Designing a minibinder against a DNA methylase

The target is a DNA methylase, or possibly one domain of it: MTDYKQDNIWLMQGDCLERMKEIESGSVDMILTDPPYGTTACKWDSIIQLEPMWEQLKRIIKPNGAIVMTASQPFTTTLIASNMKMFKYCWVWEKSKATGHLNAKKRPMVKHEDIVVFYGKQPTYNPQGLIEKEVPTISKGDRGKKGIGSSGECYGKATKDAVQTHTNYPLSIIRCNVDMKAEFHPTQKPVALMEYLIKTYTNEGETVLDFTMGSGTTGVAAKNINRNFIGIELDDGYFEVAKERINKS

The starting minibinder: DFRIDAYFREYRDHIEGFLWLYIDGERYLFFAYYDKETGEAHLYDEDGKAYPIAAEDFLRLVRRFR

Predicted starting complex, target first:
Amino acid sequence: MTDYKQDNIWLMQGDCLERMKEIESGSVDMILTDPPYGTTACKWDSIIQLEPMWEQLKRIIKPNGAIVMTASQPFTTTLIASNMKMFKYCWVWEKSKATGHLNAKKRPMVKHEDIVVFYGKQPTYNPQGLIEKEVPTISKGDRGKKGIGSSGECYGKATKDAVQTHTNYPLSIIRCNVDMKAEFHPTQKPVALMEYLIKTYTNEGETVLDFTMGSGTTGVAAKNINRNFIGIELDDGYFEVAKERINKS
Amino acid sequence: DFRIDAYFREYRDHIEGFLWLYIDGERYLFFAYYDKETGEAHLYDEDGKAYPIAAEDFLRLVRRFR
Repeated sequence: MTDYKQDNIWLMQGDCLERMKEIESGSVDMILTDPPYGTTACKWDSIIQLEPMWEQLKRIIKPNGAIVMTASQPFTTTLIASNMKMFKYCWVWEKSKATGHLNAKKRPMVKHEDIVVFYGKQPTYNPQGLIEKEVPTISKGDRGKKGIGSSGECYGKATKDAVQTHTNYPLSIIRCNVDMKAEFHPTQKPVALMEYLIKTYTNEGETVLDFTMGSGTTGVAAKNINRNFIGIELDDGYFEVAKERINKS
Repeated sequence: DFRIDAYFREYRDHIEGFLWLYIDGERYLFFAYYDKETGEAHLYDEDGKAYPIAAEDFLRLVRRFR
């Protein structure tokens, strides 16, 4: 039974639903977690009950904080359905290699994971990979209504000029080989992917929570880019690996 | 000197874990993965580089360190 609390890192070993109670309300800017997906062949089936989970996440997250979870079907559907009110959109993370070879004659092999985004109030959104234009583009706004009458057409479109100063805004599909240059690792998300998501939804010095941190990849990413990190892991072996990796930098 | 430590978890479709190699006072961490669907086993260093390993060797390590 040992917490690790050094610098801007707080690692807790234990059941996430119990240990999250120790985290101050409204103290976390982003939650980034890869929760367990379902029943395994082993005796430590760690399916998290989603109602108590949301109770703690909603309490802990700042009103304008993002809750981001990686998932795969069918868990993605269950997760989204458990909080449709806060659900906003998904990214798709395209992996470098596919899985599911044994069922390839019956259904497509899987080459992606879902990244599910939840929030109440619009969070920080720092689009990554923007390219500044040498010459800004100006798109003239609609200064006069078109000749379309009052037949119910939407007139709420912007009427002011738009100045485009950047290109290459993020697309909803994040490609491992093109966007991340990360090699495939079937059990670990790339650190670069976690850094990308953390940079998108937080600023330096802000706090990221991973309440099922596993081997600590989210914590390594947060530390690399100067964010505070809170991590929770139940398994003794994974907790020790996470602590080692995060401390090693 | 040479020593190995490891920690494995078995799942329905794969076995995963961590392997530490201690060589002359230096410690090297590898992520271990065995895909039950393809029968392929790999070790991955901290940079993500993959090193294939024979399935029977991987499973021998699993038995040794379970």

All structures and binding outcomes here are computed, not measured.

Design 1. Against the target, the Glu10→Asp form is predicted to perform on a par with the starting binder, our current lead. Glu10 only grazes the target's Cys42, and the shorter Asp makes no lasting contact, so there is probably little to lose. The swap is dropped.

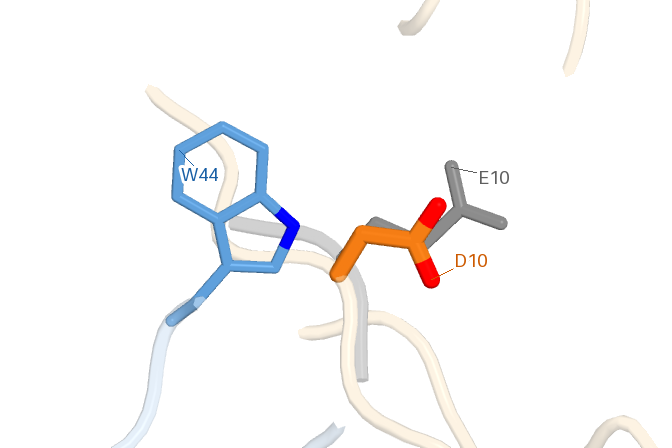
Glu10→Asp near the target's Trp44, with the old side chain gray, the new one orange and target residues blue. The close-ups each come from a single predicted structure, whose polar contacts are dashed; a bond that most other predictions lack is treated as absent in the text.

Design 2. In the Glu37→Trp variant, predicted binding is about as strong as in the current lead. Glu37, in a binder loop, rests against the target's Leu102, and the larger Trp also reaches His101. The extra contact brings no clear benefit, so Glu stays.

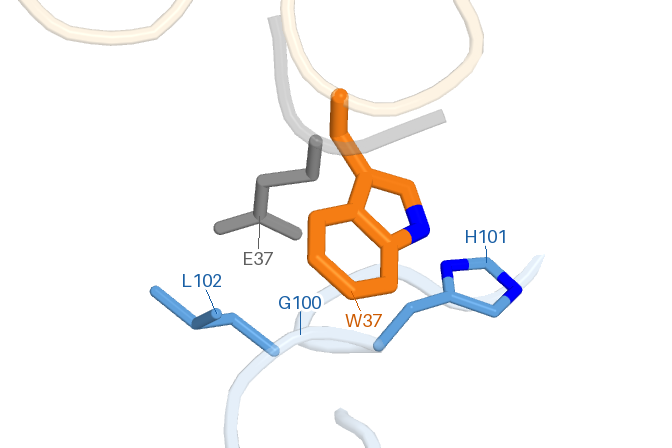
Glu37→Trp beside the target's Gly100, His101 and Leu102.

Design 3. Looking at Arg9→His, the computed binding verdict is neutral. Arg9, on the binder's first strand, forms a salt bridge with the target's Asp235 and lies against Trp44 and Tyr238. His hydrogen-bonds to Asp235 instead, keeps Tyr238 and trades Trp44 for Cys42. These exchanges seem to cancel, and the lead is unchanged.

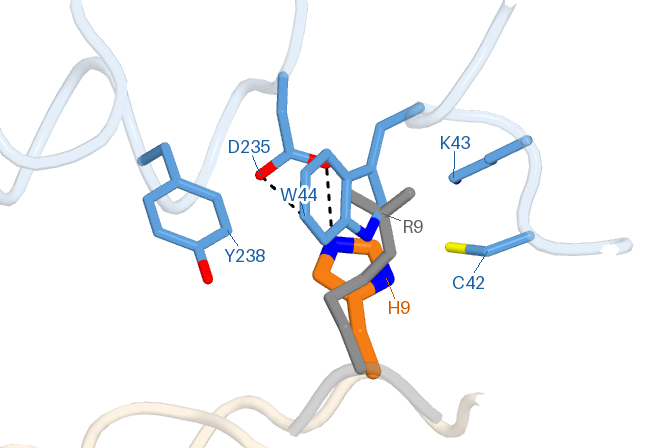
Arg9→His with the target's Cys42, Trp44, Asp235 and Tyr238.

Design 4. The binder with Tyr7→Phe is a stronger predicted hit than the current lead. Tyr7, also on the first strand, hydrogen-bonds to the target's Asp235 and covers Gly237 and Tyr238 on a helix. Phe lacks the hydroxyl and loses that bond, but adds contact with Val241. Nearby, binder Phe18 and Leu29 gain the target's Phe184, while contacts with Arg245 disappear. Better nonpolar packing may outweigh the lost bond. This becomes the lead.

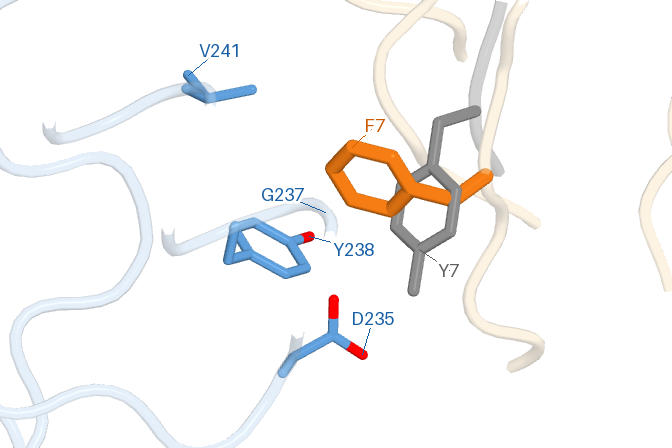
Tyr7→Phe with the target's Asp235, Gly237, Tyr238 and Val241.

Design 5. It would seem that Phe31→Asn leaves predicted affinity lower. From the third strand, Phe31 presses against the target's Phe184, His185 and Gln188. Asn hydrogen-bonds to His185 and Gln188 but loses Phe184, as do binder Phe18, Leu29 and Glu46. The new bonds apparently cannot pay for the lost packing, perhaps because polar groups must shed water to form them. Phe31 stays.

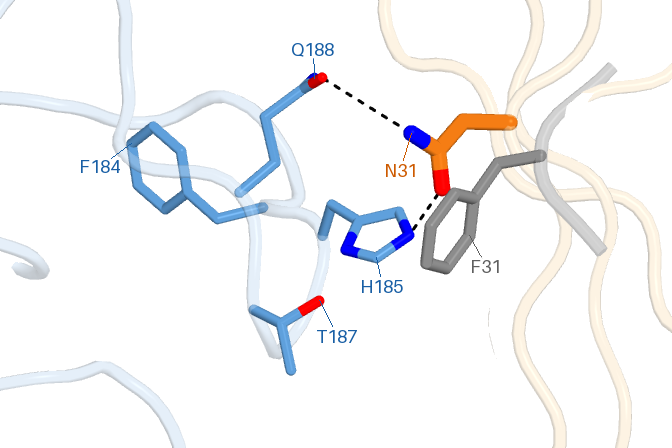
Phe31→Asn with the target's Phe184, His185 and Gln188.

Design 6. Phe18→Arg renders the binder far less potent at binding in the prediction. Phe18, on the second strand, nestles among the target's Phe184, Ser215, Tyr238 and Val241. The Arg variant cannot be placed reliably on the target, so its contacts are unknown. Burying a charge in this largely nonpolar spot is likely costly, and Phe18 is kept.

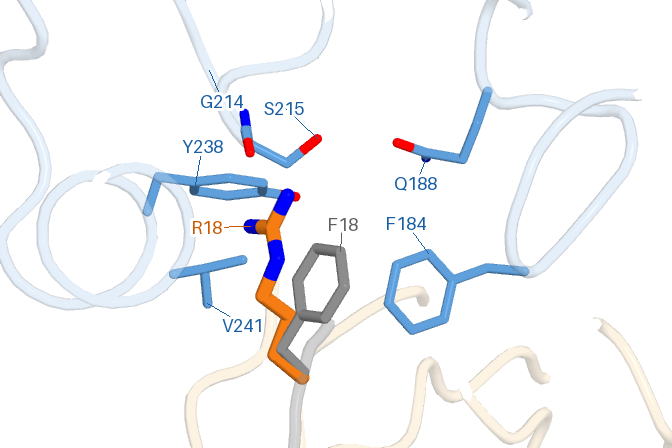
Phe18→Arg, laid onto the earlier design's pose, with the target's Phe184, Ser215, Tyr238 and Val241.

Design 7. Against the target, the Arg9→His form, now built on Phe7, is predicted to perform better than the current lead. Again a hydrogen bond replaces the salt bridge to the target's Asp235, and the His ring lies against Asp235 and Tyr238. This swap was neutral alongside Tyr7, so its value depends on context. Possibly His suits Asp235 better once Tyr7 no longer bonds to it. His9 joins the lead.

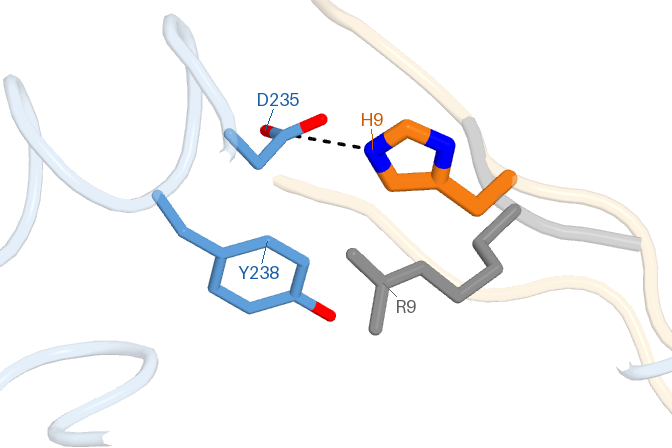
Arg9→His with the target's Asp235 and Tyr238.

Design 8. In the Phe7→Leu variant, modelled binding is much weaker than in the current lead. Leu still touches the target's Gly237 and Tyr238 but no longer reaches Val241. Being nonpolar is evidently not enough; the breadth of a flat ring probably matters. The swap is discarded.

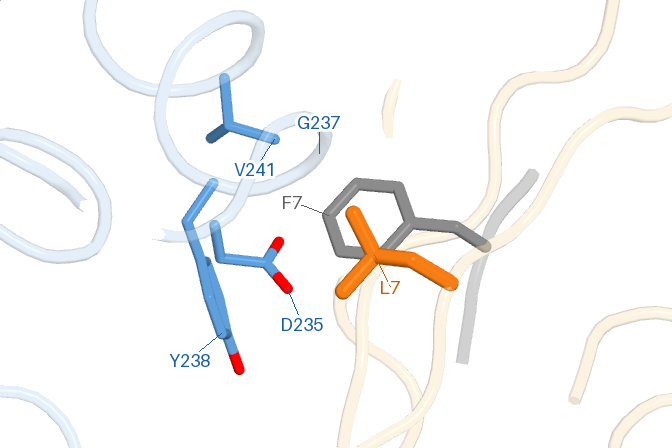
Phe7→Leu with the target's Gly237, Tyr238 and Val241.

Design 9. Looking at Phe7→Gln, the computed binding verdict is strongly unfavorable. Where Phe lies along the target helix, flexible, polar Gln only brushes Asp235, Gly237 and Tyr238. Binder His9 also loses its packing against Asp235. With Tyr and Phe both ahead of Leu and Gln, position 7 appears to need an aromatic ring. Phe7 remains.

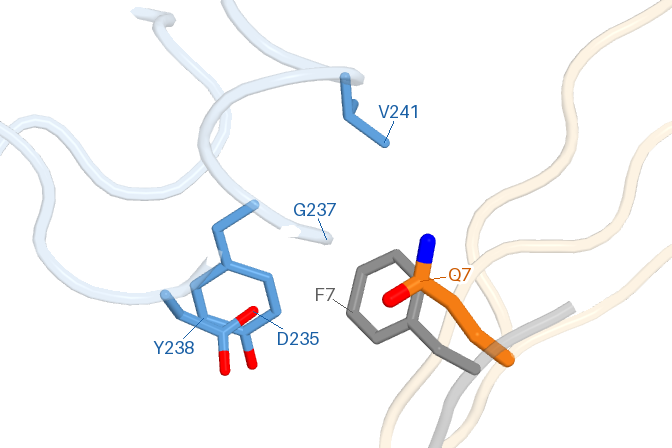
Phe7→Gln with the target's Asp235, Gly237, Tyr238 and Val241.

Design 10. The binder with His9→Asn is a weaker predicted hit than the current lead. Asn can donate hydrogen bonds, yet here it loses the bond to the target's Asp235 and scarcely meets Asp235 or Tyr238. Arg and His both engage these residues, which suggests that Asn is too small. His9 stays.

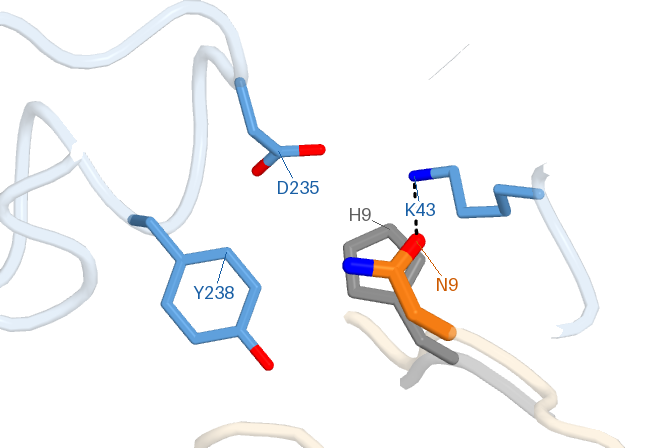
His9→Asn with the target's Lys43, Asp235 and Tyr238.

Design 11. It would seem that Leu59→Phe leaves predicted affinity higher. Position 59 is on the binder's helix, and neither side chain makes lasting contact with the target, so contacts do not explain the gain. The larger ring might support the binder's own fold, but that is conjecture. Phe59 is carried forward.

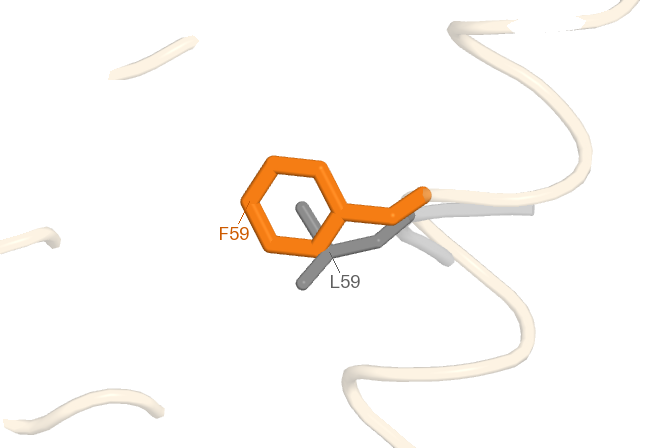
Leu59→Phe, with no target residue close enough to draw.

Design 12. Asp5→Thr renders the binder neither more nor less potent in predicted binding. Thr generally suits strands better than Asp, but neither holds a contact with the target from this first-strand position. The lead keeps Asp5.

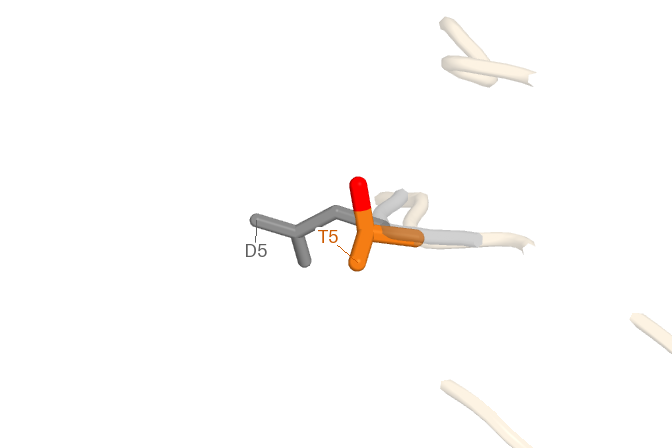
Asp5→Thr, with no target residue in range.

Design 13. Against the target, the Ala50→Glu form is predicted to perform worse than the current lead. Neither side chain, on the fifth strand, steadily touches the target. However, binder Glu46 now sits near the target's Glu244, as it also does in design 5. Repulsion between these like charges may contribute, though the link is indirect. Ala50 stays.

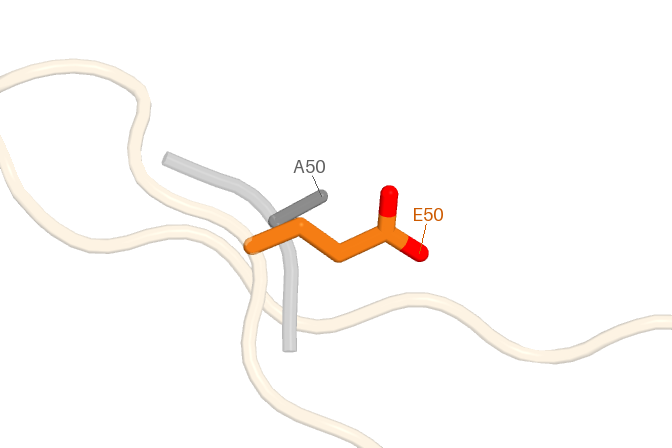
Ala50→Glu, with no target residue near enough to show.

Design 14. In the Tyr33→Glu variant, computed binding is far weaker than in the current lead. Tyr33, on the third strand, lies over Pro186 and Thr187 in a target loop. Glu gives up both, instead touching and hydrogen-bonding to His185. As at position 31, a polar bond seems a poor substitute for a ring's packing. Tyr33 is retained.

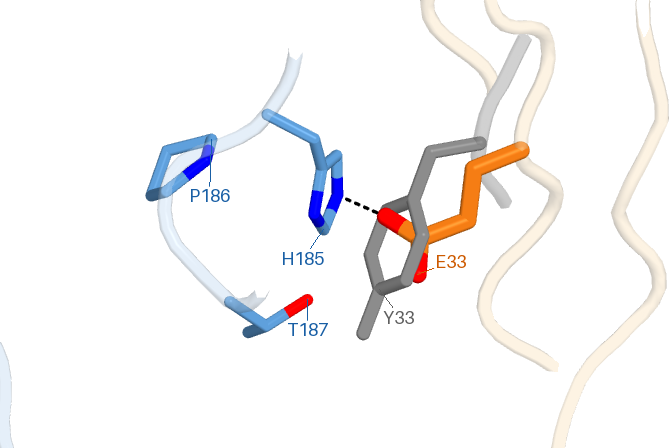
Tyr33→Glu with the target's His185, Pro186 and Thr187.

Design 15. Looking at Tyr28→Thr + His42→Asn + Asp45→Ser, the computed binding verdict is favorable. Position 28 is on the third strand, and 42 and 45 are on the fourth. None has a lasting target contact before or after, though Ser45 grazes the target's Phe184. Elsewhere, binder Trp20 gains contact with Glu240, and Leu29 with Val241. The sheet may sit more snugly, but no single swap can take the credit. All three enter the lead.

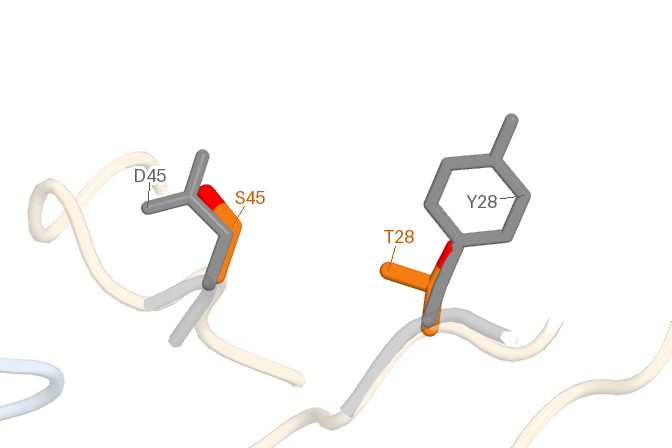
Asp45→Ser and Tyr28→Thr, with no target residue close enough to draw.

Design 16. The binder with Asp47→Glu is a much weaker predicted hit than the current lead. In this binder loop, Asp only skims the target's Lys181, while the longer Glu skims Glu183, a like charge. Binder Phe18 and Leu29 lose Phe184 and Trp20 loses Glu240, while new contacts form with Tyr238 and Thr187. The binder may be shifting, although design 7 improves despite the same losses, so they are not a full explanation. Asp47 stays.

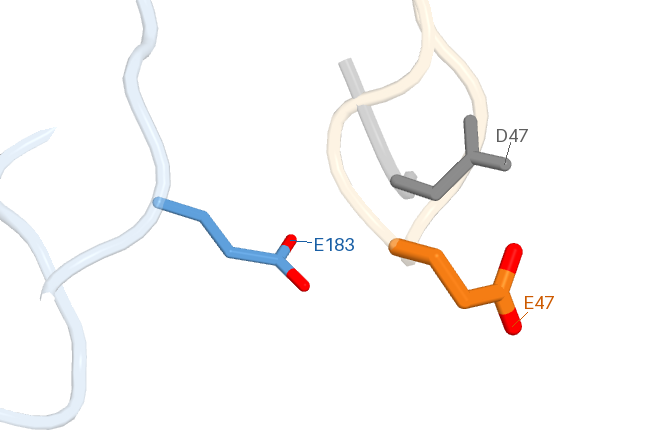
Asp47→Glu near the target's Glu183.

Design 17. It would seem that Ile23→Val leaves predicted affinity far lower. Neither side chain, on the second strand, has a steady target contact, yet the interface rearranges much as in design 16, with the same losses at the target's Phe184 and Glu240. Removing one carbon may disturb the binder's internal packing, but the contacts leave the cause open. Ile23 stays.

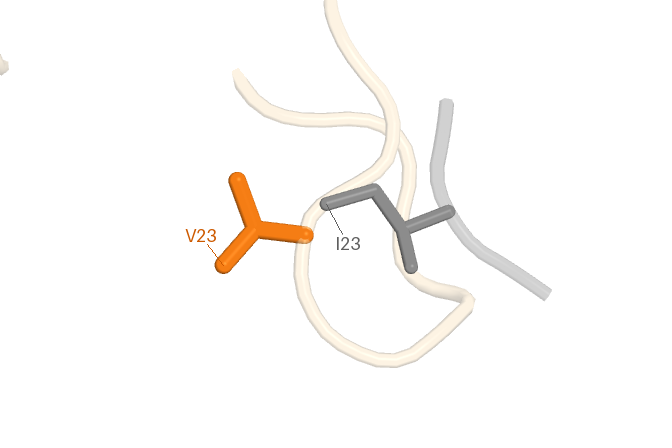
Ile23→Val, with the old binder laid onto the new pose and no target residue in range.

The best overall is design 15, which carries Tyr7→Phe + Arg9→His + Tyr28→Thr + His42→Asn + Asp45→Ser + Leu59→Phe. It is predicted to bind far better than the starting binder, with a confidently modelled interface.

Its sequence: DFRIDAFFHEYRDHIEGFLWLYIDGERTLFFAYYDKETGEANLYSEDGKAYPIAAEDFFRLVRRFR

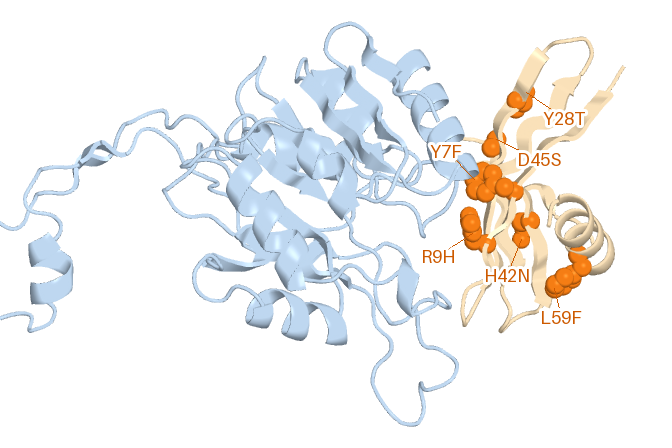
The final complex, with the target pale blue, the binder pale orange and side chains that differ from the start as orange spheres.

Against this target, the predictions favor a sheet presenting aromatic rings. Binder Phe7 covers the target's Gly237, Tyr238 and Val241, and Phe18 sits among Phe184, Ser215, Tyr238 and Val241. Phe31 and Tyr33 cover the target loop from Phe184 to Thr187. Position 9 needs a side chain that can bond to Asp235 while resting on Tyr238, with His preferred alongside Phe7.

Other modelled contacts are never tested by a swap. Binder Glu16 hydrogen-bonds to the target's Tyr238 and Trp20 to Glu244, while Arg27 and Glu46 form salt bridges with Glu244 and Lys248, respectively. Binder Leu29 and Tyr44 both lean on Phe184.

The predictions argue against trading the rings at 7, 18, 31 or 33 for the smaller or more polar side chains tried, even for new hydrogen bonds. Positions 5, 10 and 37 tolerate their swaps. Little direct contact does not make a position free to change, however: the predictions favor Phe59, Ile23, Asp47 and Ala50, along with Thr28, Asn42 and Ser45 as a group.